# A minibinder for an Asanoa anti-anti-sigma factor

The target is an anti-anti-sigma factor from Asanoa.

Target sequence: MGTVLVTERDQLGVVVVEVRGDVGATDAADLRAALVRAIRHTDSTQVIVDLRGAGHIEPEGIGAVVAGADVASDSGISMTVREAAPDVAEQLLVAGLPRAQVSPAARV

Starting binder sequence: PSERQRELRRKIAAAETANERLRYEKQLLDAQEAETEDLDELAETRLDLRFVRREMRYVKRYYAELGRELAALGLAPPPDA

All structures here are computed, so every effect on binding is a prediction rather than a measurement.

## Round 1: R61L and Y63N

In binder helix 3, Arg61 grazes target Ala95, while Tyr63 rests on target Pro59 and hydrogen-bonds to Glu60. With leucine and asparagine in their places, the variant comes out far behind in the prediction, with no reliable binding arrangement. Asparagine may be too short to replace tyrosine, though either substitution could be responsible.

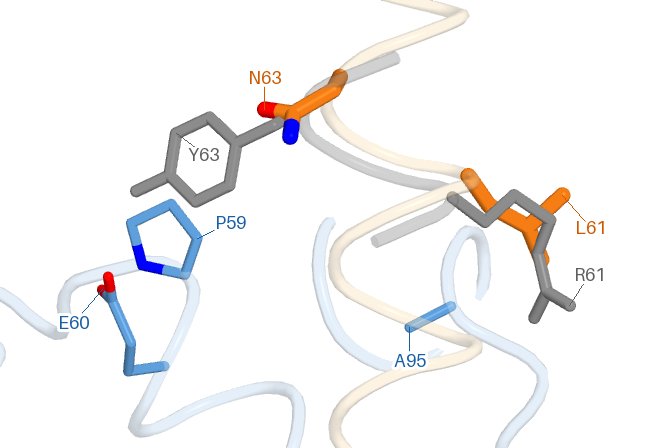
Y63N and R61L near target Pro59, Glu60 and Ala95, with old side chains gray, new ones orange and target residues blue. These views use one predicted model apiece and draw its polar contacts as dashes; the description keeps to bonds found in a majority of the models.

## Round 2: F51Y and R61H

Phe51, in binder helix 3, covers a largely nonpolar target patch: Arg32, Leu35, Val36, Ala64, Ala67, Gly68 and Val71. It becomes tyrosine as the peripheral Arg61 becomes histidine. The prediction puts the pair far behind and leaves its placement uncertain. Burying a hydroxyl in that patch is one plausible cost.

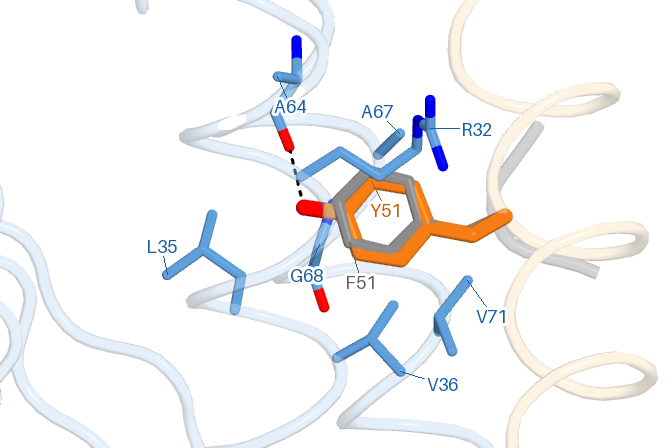
F51Y among target Arg32, Leu35, Val36, Ala67 and Val71.

## Round 3: D40L and L47S

Early in binder helix 3, Asp40 brushes target Arg40, and Leu47 lies against target Val36, Ile39, Arg40 and Val71. Changing them to leucine and serine leaves the variant far behind in the prediction. No convincing complex forms in the model, perhaps because serine gives up leucine's hydrophobic surface.

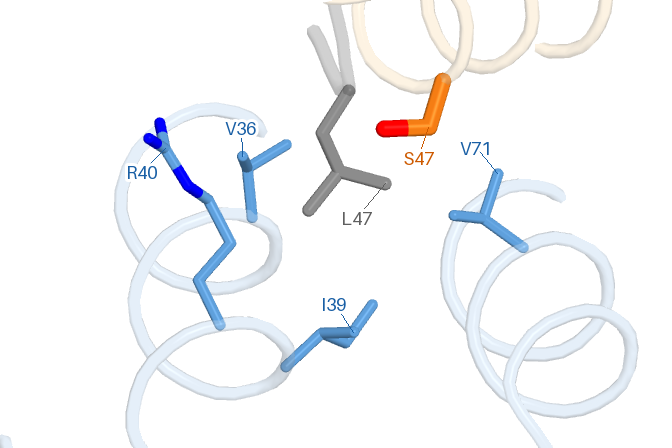
L47S beside target Val36, Ile39, Arg40 and Val71.

## Round 4: R54L and E55P

On binder helix 3, Arg54 forms a salt bridge with target Asp74 and lies along Ala67, Asp70 and Val71. Binder Glu55 pairs with target Arg32 and touches Ala64. The double substitution comes out far behind, without a dependable predicted pose. Neither new residue can form a salt bridge, and a mid-helix proline probably distorts the backbone.

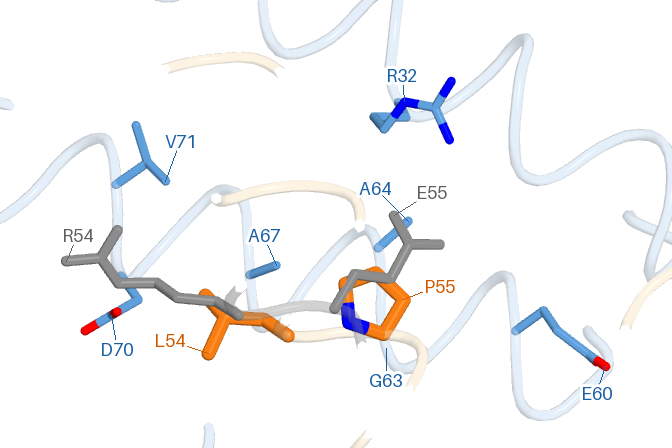
E55P and R54L with target Arg32, Ala64, Ala67, Asp70 and Val71.

## Round 5: E44F and V52Q

Binder Glu44 leans on target Arg40, and binder Val52 on target Arg32, both from helix 3. Phenylalanine and glutamine at these positions come out behind in the prediction. Their contacts are uncertain, but polar glutamine may be a poorer partner for the hydrocarbon stem of Arg32.

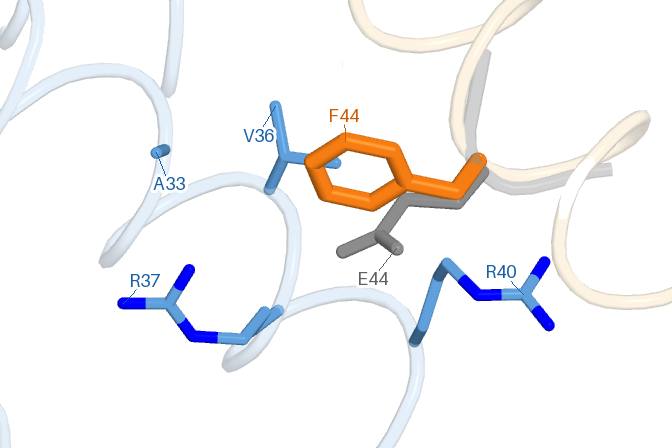
E44F near target Ala33, Val36, Arg37 and Arg40.

## Round 6: F51N and V59R

Asparagine replaces binder Phe51 on the nonpolar patch, and arginine replaces Val59, a helix 3 residue that skims target Glu60. In the prediction this variant falls far behind and cannot be placed reliably. An amide on a hydrophobic surface is a likely liability, although the arginine may contribute.

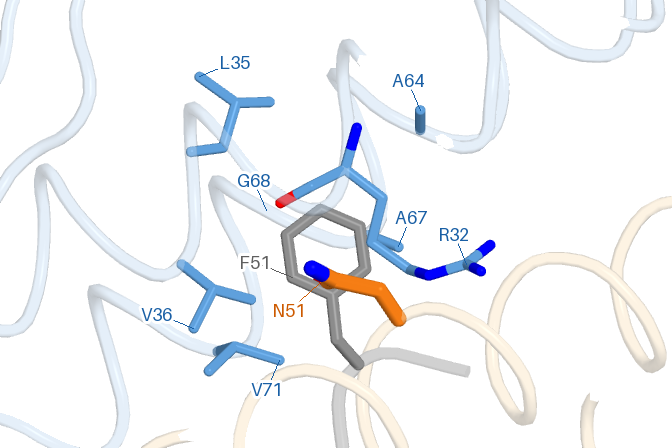
F51N, laid onto the parent's pose, with target Arg32, Val36, Ala67 and Val71.

## Round 7: D40E

Binder Asp40, in marginal contact with target Arg40, gains a methylene group and keeps its charge. The variant comes out behind in the prediction. It has no trustworthy pose, and the contacts do not explain the loss.

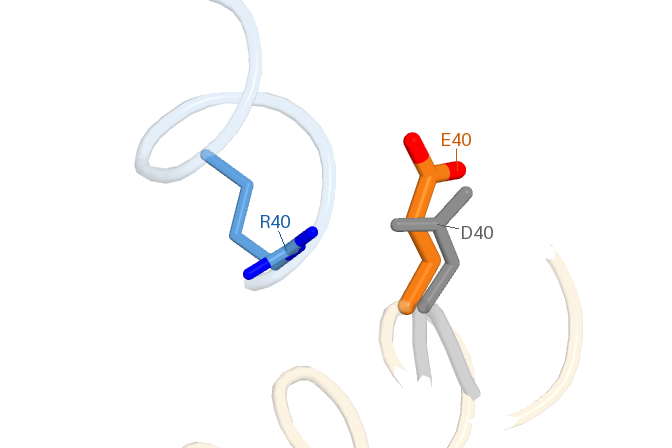
D40E beside target Arg40.

## Round 8: R50M and Y62F

Along binder helix 3, Arg50 just reaches target Val71 and Ser75, and Tyr62 sits against target Pro59. Substituting methionine and phenylalanine puts the design far behind in the prediction, its position on the target unresolved. The lost charge or the lost hydroxyl could matter, but the parent's contacts give no clear reason.

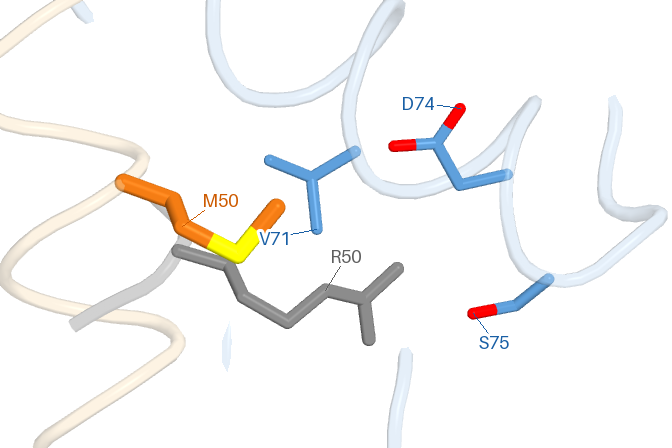
R50M near target Val71, Asp74 and Ser75.

## Round 9: V52W and R54H

Binder Val52, against target Arg32, becomes tryptophan, and binder Arg54, paired with target Asp74, becomes histidine. Together they come out far behind, with no settled pose predicted. Tryptophan may crowd the site, while the shorter, mostly neutral histidine is unlikely to keep the salt bridge. The starting design remains the parent sequence.

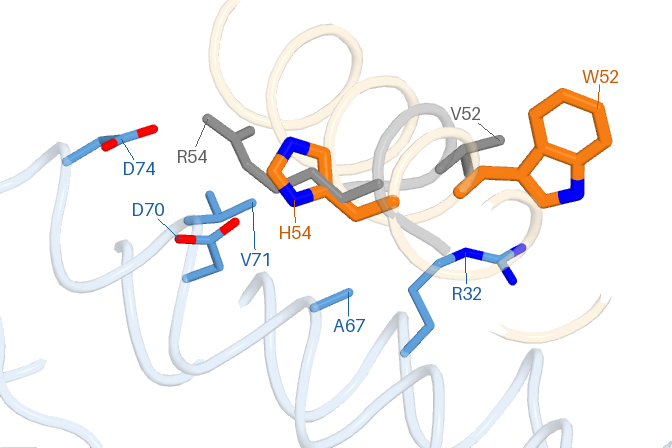
R54H and V52W with target Arg32, Asp70, Val71 and Asp74.

## Round 10: F51V

Binder Phe51, spanning the patch that includes target Leu35 and Ala64, shrinks to valine. This comes out ahead in the prediction and becomes the parent sequence.

Val51 keeps target Arg32, Val36, Ala67, Gly68 and Val71 within reach. Binder Arg50, Glu55 and Tyr58 gain packing against target Val71, Gly63 and Pro59, respectively, while in helix 2, Ala18 leaves target Glu60 and Glu25 loses its salt bridge to target Arg32. A smaller nonpolar residue may let helix 3 settle closer.

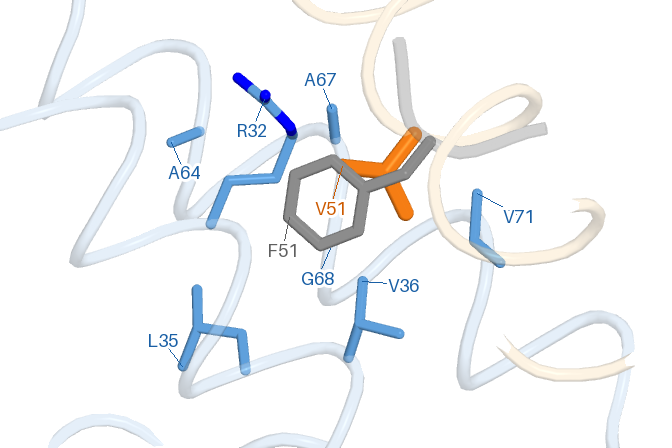
F51V among target Arg32, Leu35, Val36, Ala64, Ala67, Gly68 and Val71.

## Round 11: D40A

Binder Asp40 now forms a salt bridge with target Arg40. Alanine comes out about level in the prediction and is not carried forward. It scarcely touches the arginine, suggesting that this bridge contributes little.

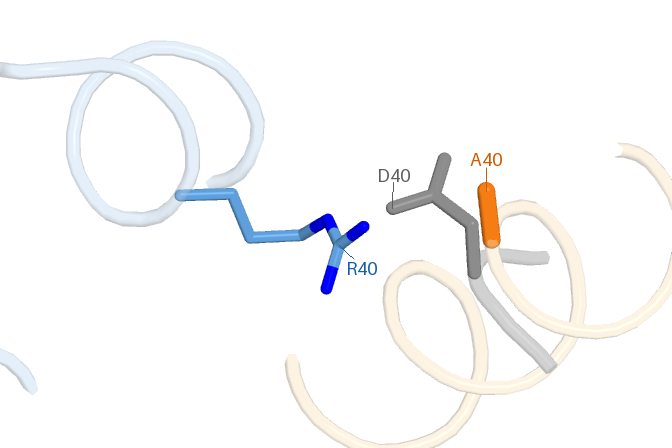
D40A beside target Arg40.

## Round 12: E44P

Proline replaces binder Glu44, which rests against target Arg40. The prediction places this variant far ahead, making it the parent sequence.

Pro44 still meets Arg40. From helix 2, binder Arg21 and Glu25 gain salt bridges to target Glu60 and Arg32, respectively, while binder Asp40 loses its bridge and Tyr58 leaves target Pro59. Proline is better tolerated near a helix's start than in its middle, and its rigidity here may help orient the binder.

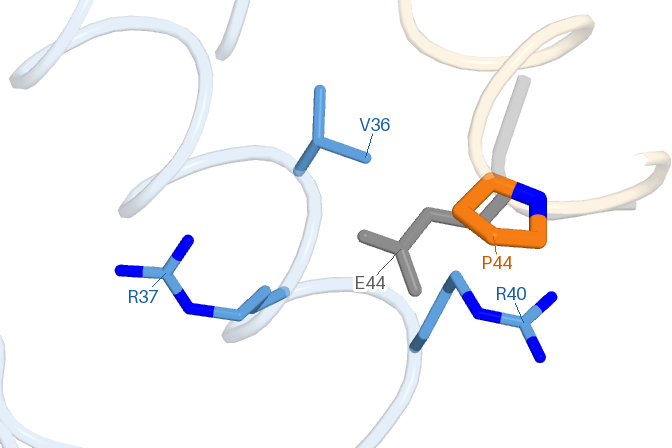
E44P near target Val36, Arg37 and Arg40.

## Round 13: V52I

Binder Val52, touching target Arg32, grows by one carbon. Isoleucine comes out ahead in the prediction and joins the parent sequence. It still lies on Arg32, perhaps covering the stem more fully, while target Pro59 regains binder Tyr58 and loses Tyr63.

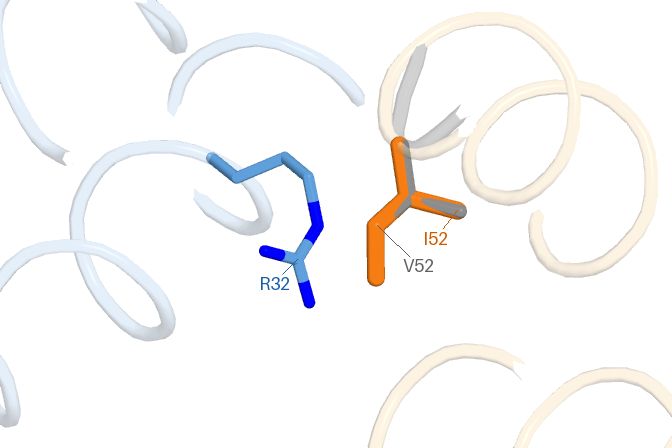
V52I against target Arg32.

## Round 14: R21D and V59A

Both binder residues now engage target Glu60, Arg21 through a salt bridge and Val59 through packing. With aspartate and alanine, the variant drops far behind in the prediction and is set aside. Neither new residue holds a steady contact. Binder Glu55 also loses target Gly63, and binder Tyr58 loses target Pro59 and Ile62. Charge repulsion and reduced packing may together loosen this region.

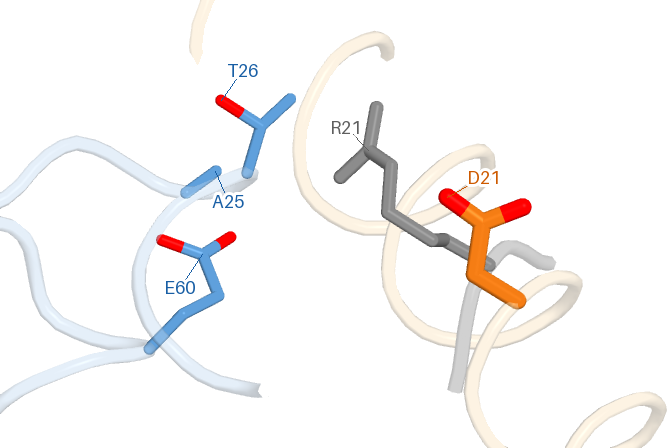
R21D near target Ala25, Thr26 and Glu60.

## Round 15: L29E and V51S

Leu29 of binder helix 2 lightly touches target Arg32, while binder Val51 meets target Arg32, Ala67, Gly68 and Val71. Glutamate and serine come out far behind in the prediction, so the parent sequence stays. No reliable pose emerges. The result fits an aversion to polar groups at position 51, though the effect of L29E cannot be separated.

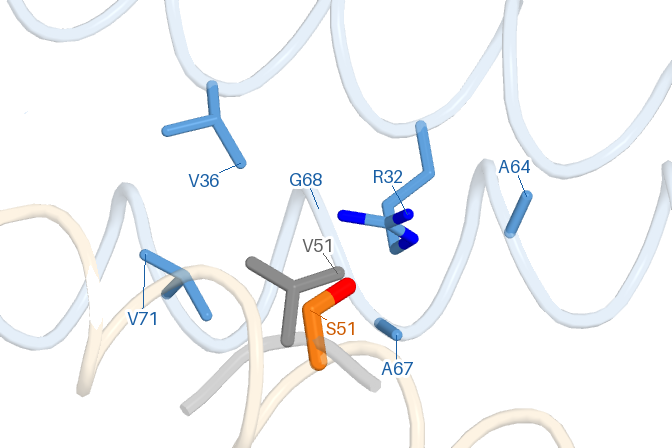
V51S among target Arg32, Val36, Ala67, Gly68 and Val71.

## Round 16: E37S and E55Q

Glu37, in a binder loop, has no lasting target contact, whereas binder Glu55 bridges to target Arg32 and rests on Gly63 and Ala64. With serine and glutamine, the design comes out ahead in the prediction, and both enter the parent sequence.

Gln55 keeps the packing and hydrogen-bonds to target Arg32 and the backbone of Glu60. Binder Tyr63 regains target Pro59, while binder Leu47 loses target Val71. The amide's ability to both donate and accept hydrogen bonds may explain the gain, but E37S could share in it.

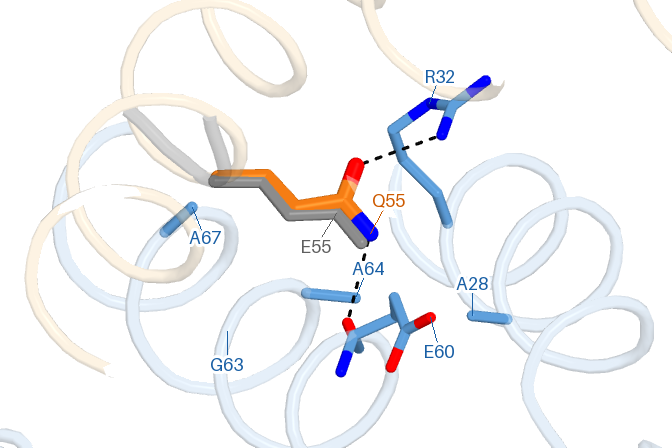
E55Q with target Arg32, Glu60, Gly63 and Ala64.

## Round 17: Q55M

Methionine replaces binder Gln55, the link between target Arg32 and the Glu60 backbone. This substitution comes out far behind in the prediction, with no credible pose. Methionine is similar in size, so the missing hydrogen bonds are the likely cause.

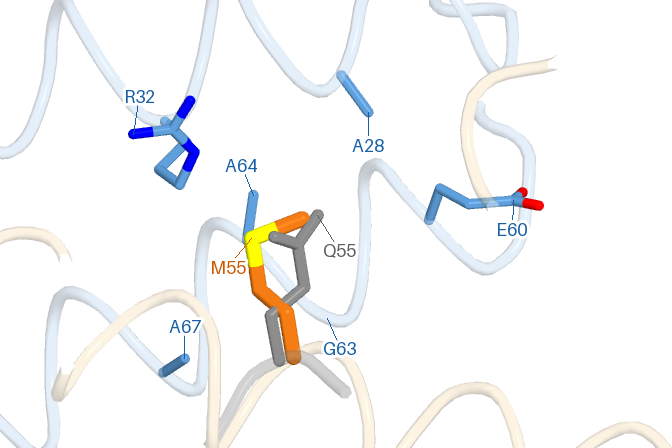
Q55M with target Arg32, Glu60, Gly63 and Ala64.

## The resulting design

The best design is that of round 16, carrying E37S, E44P, F51V, V52I and E55Q. It comes out far ahead of the start in the prediction, with a confidently modeled interface.

Final binder sequence: PSERQRELRRKIAAAETANERLRYEKQLLDAQEAETSDLDELAPTRLDLRVIRRQMRYVKRYYAELGRELAALGLAPPPDA

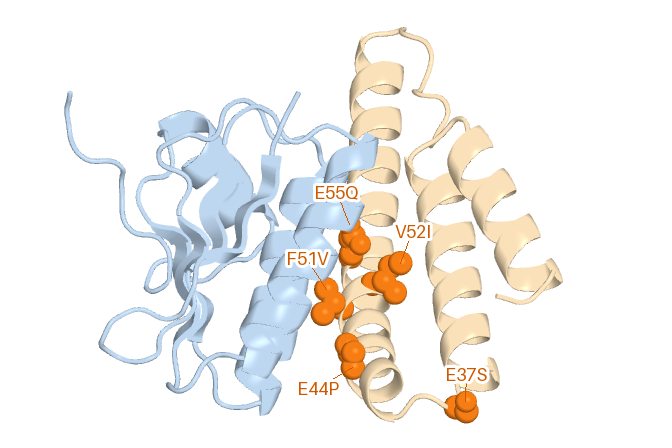
The final complex, with the target pale blue, the binder pale orange and side chains that differ from the start as orange spheres.

## What this target wants from a binder

The predictions favor a helix with a compact nonpolar center: Val51 on the target's Ala67, Gly68 and Val71 patch, Ile52 against target Arg32, and Leu47 beside target Val36 and Ile39. They also favor proline at binder position 44, near the helix's start, and a hydrogen-bonding amide at 55.

Around this center, the favored design matches the target's charges. Binder Glu25 and Asp48 pair with target Arg32, binder Arg21 with target Glu60, and binder Arg50 and Arg54 with the acidic patch of target Asp70 and Asp74. Binder Tyr58, Tyr62 and Tyr63 gather around target Pro59. These roles, like that of Leu47, rest on modeled contacts and paired substitutions at most.

The predictions disfavor methionine at binder position 55 and glutamate at 40, where alanine is tolerated. Less directly, paired substitutions argue against polar residues at 47 or 51, proline at 55, an acid at 21, and removing the charge at 54.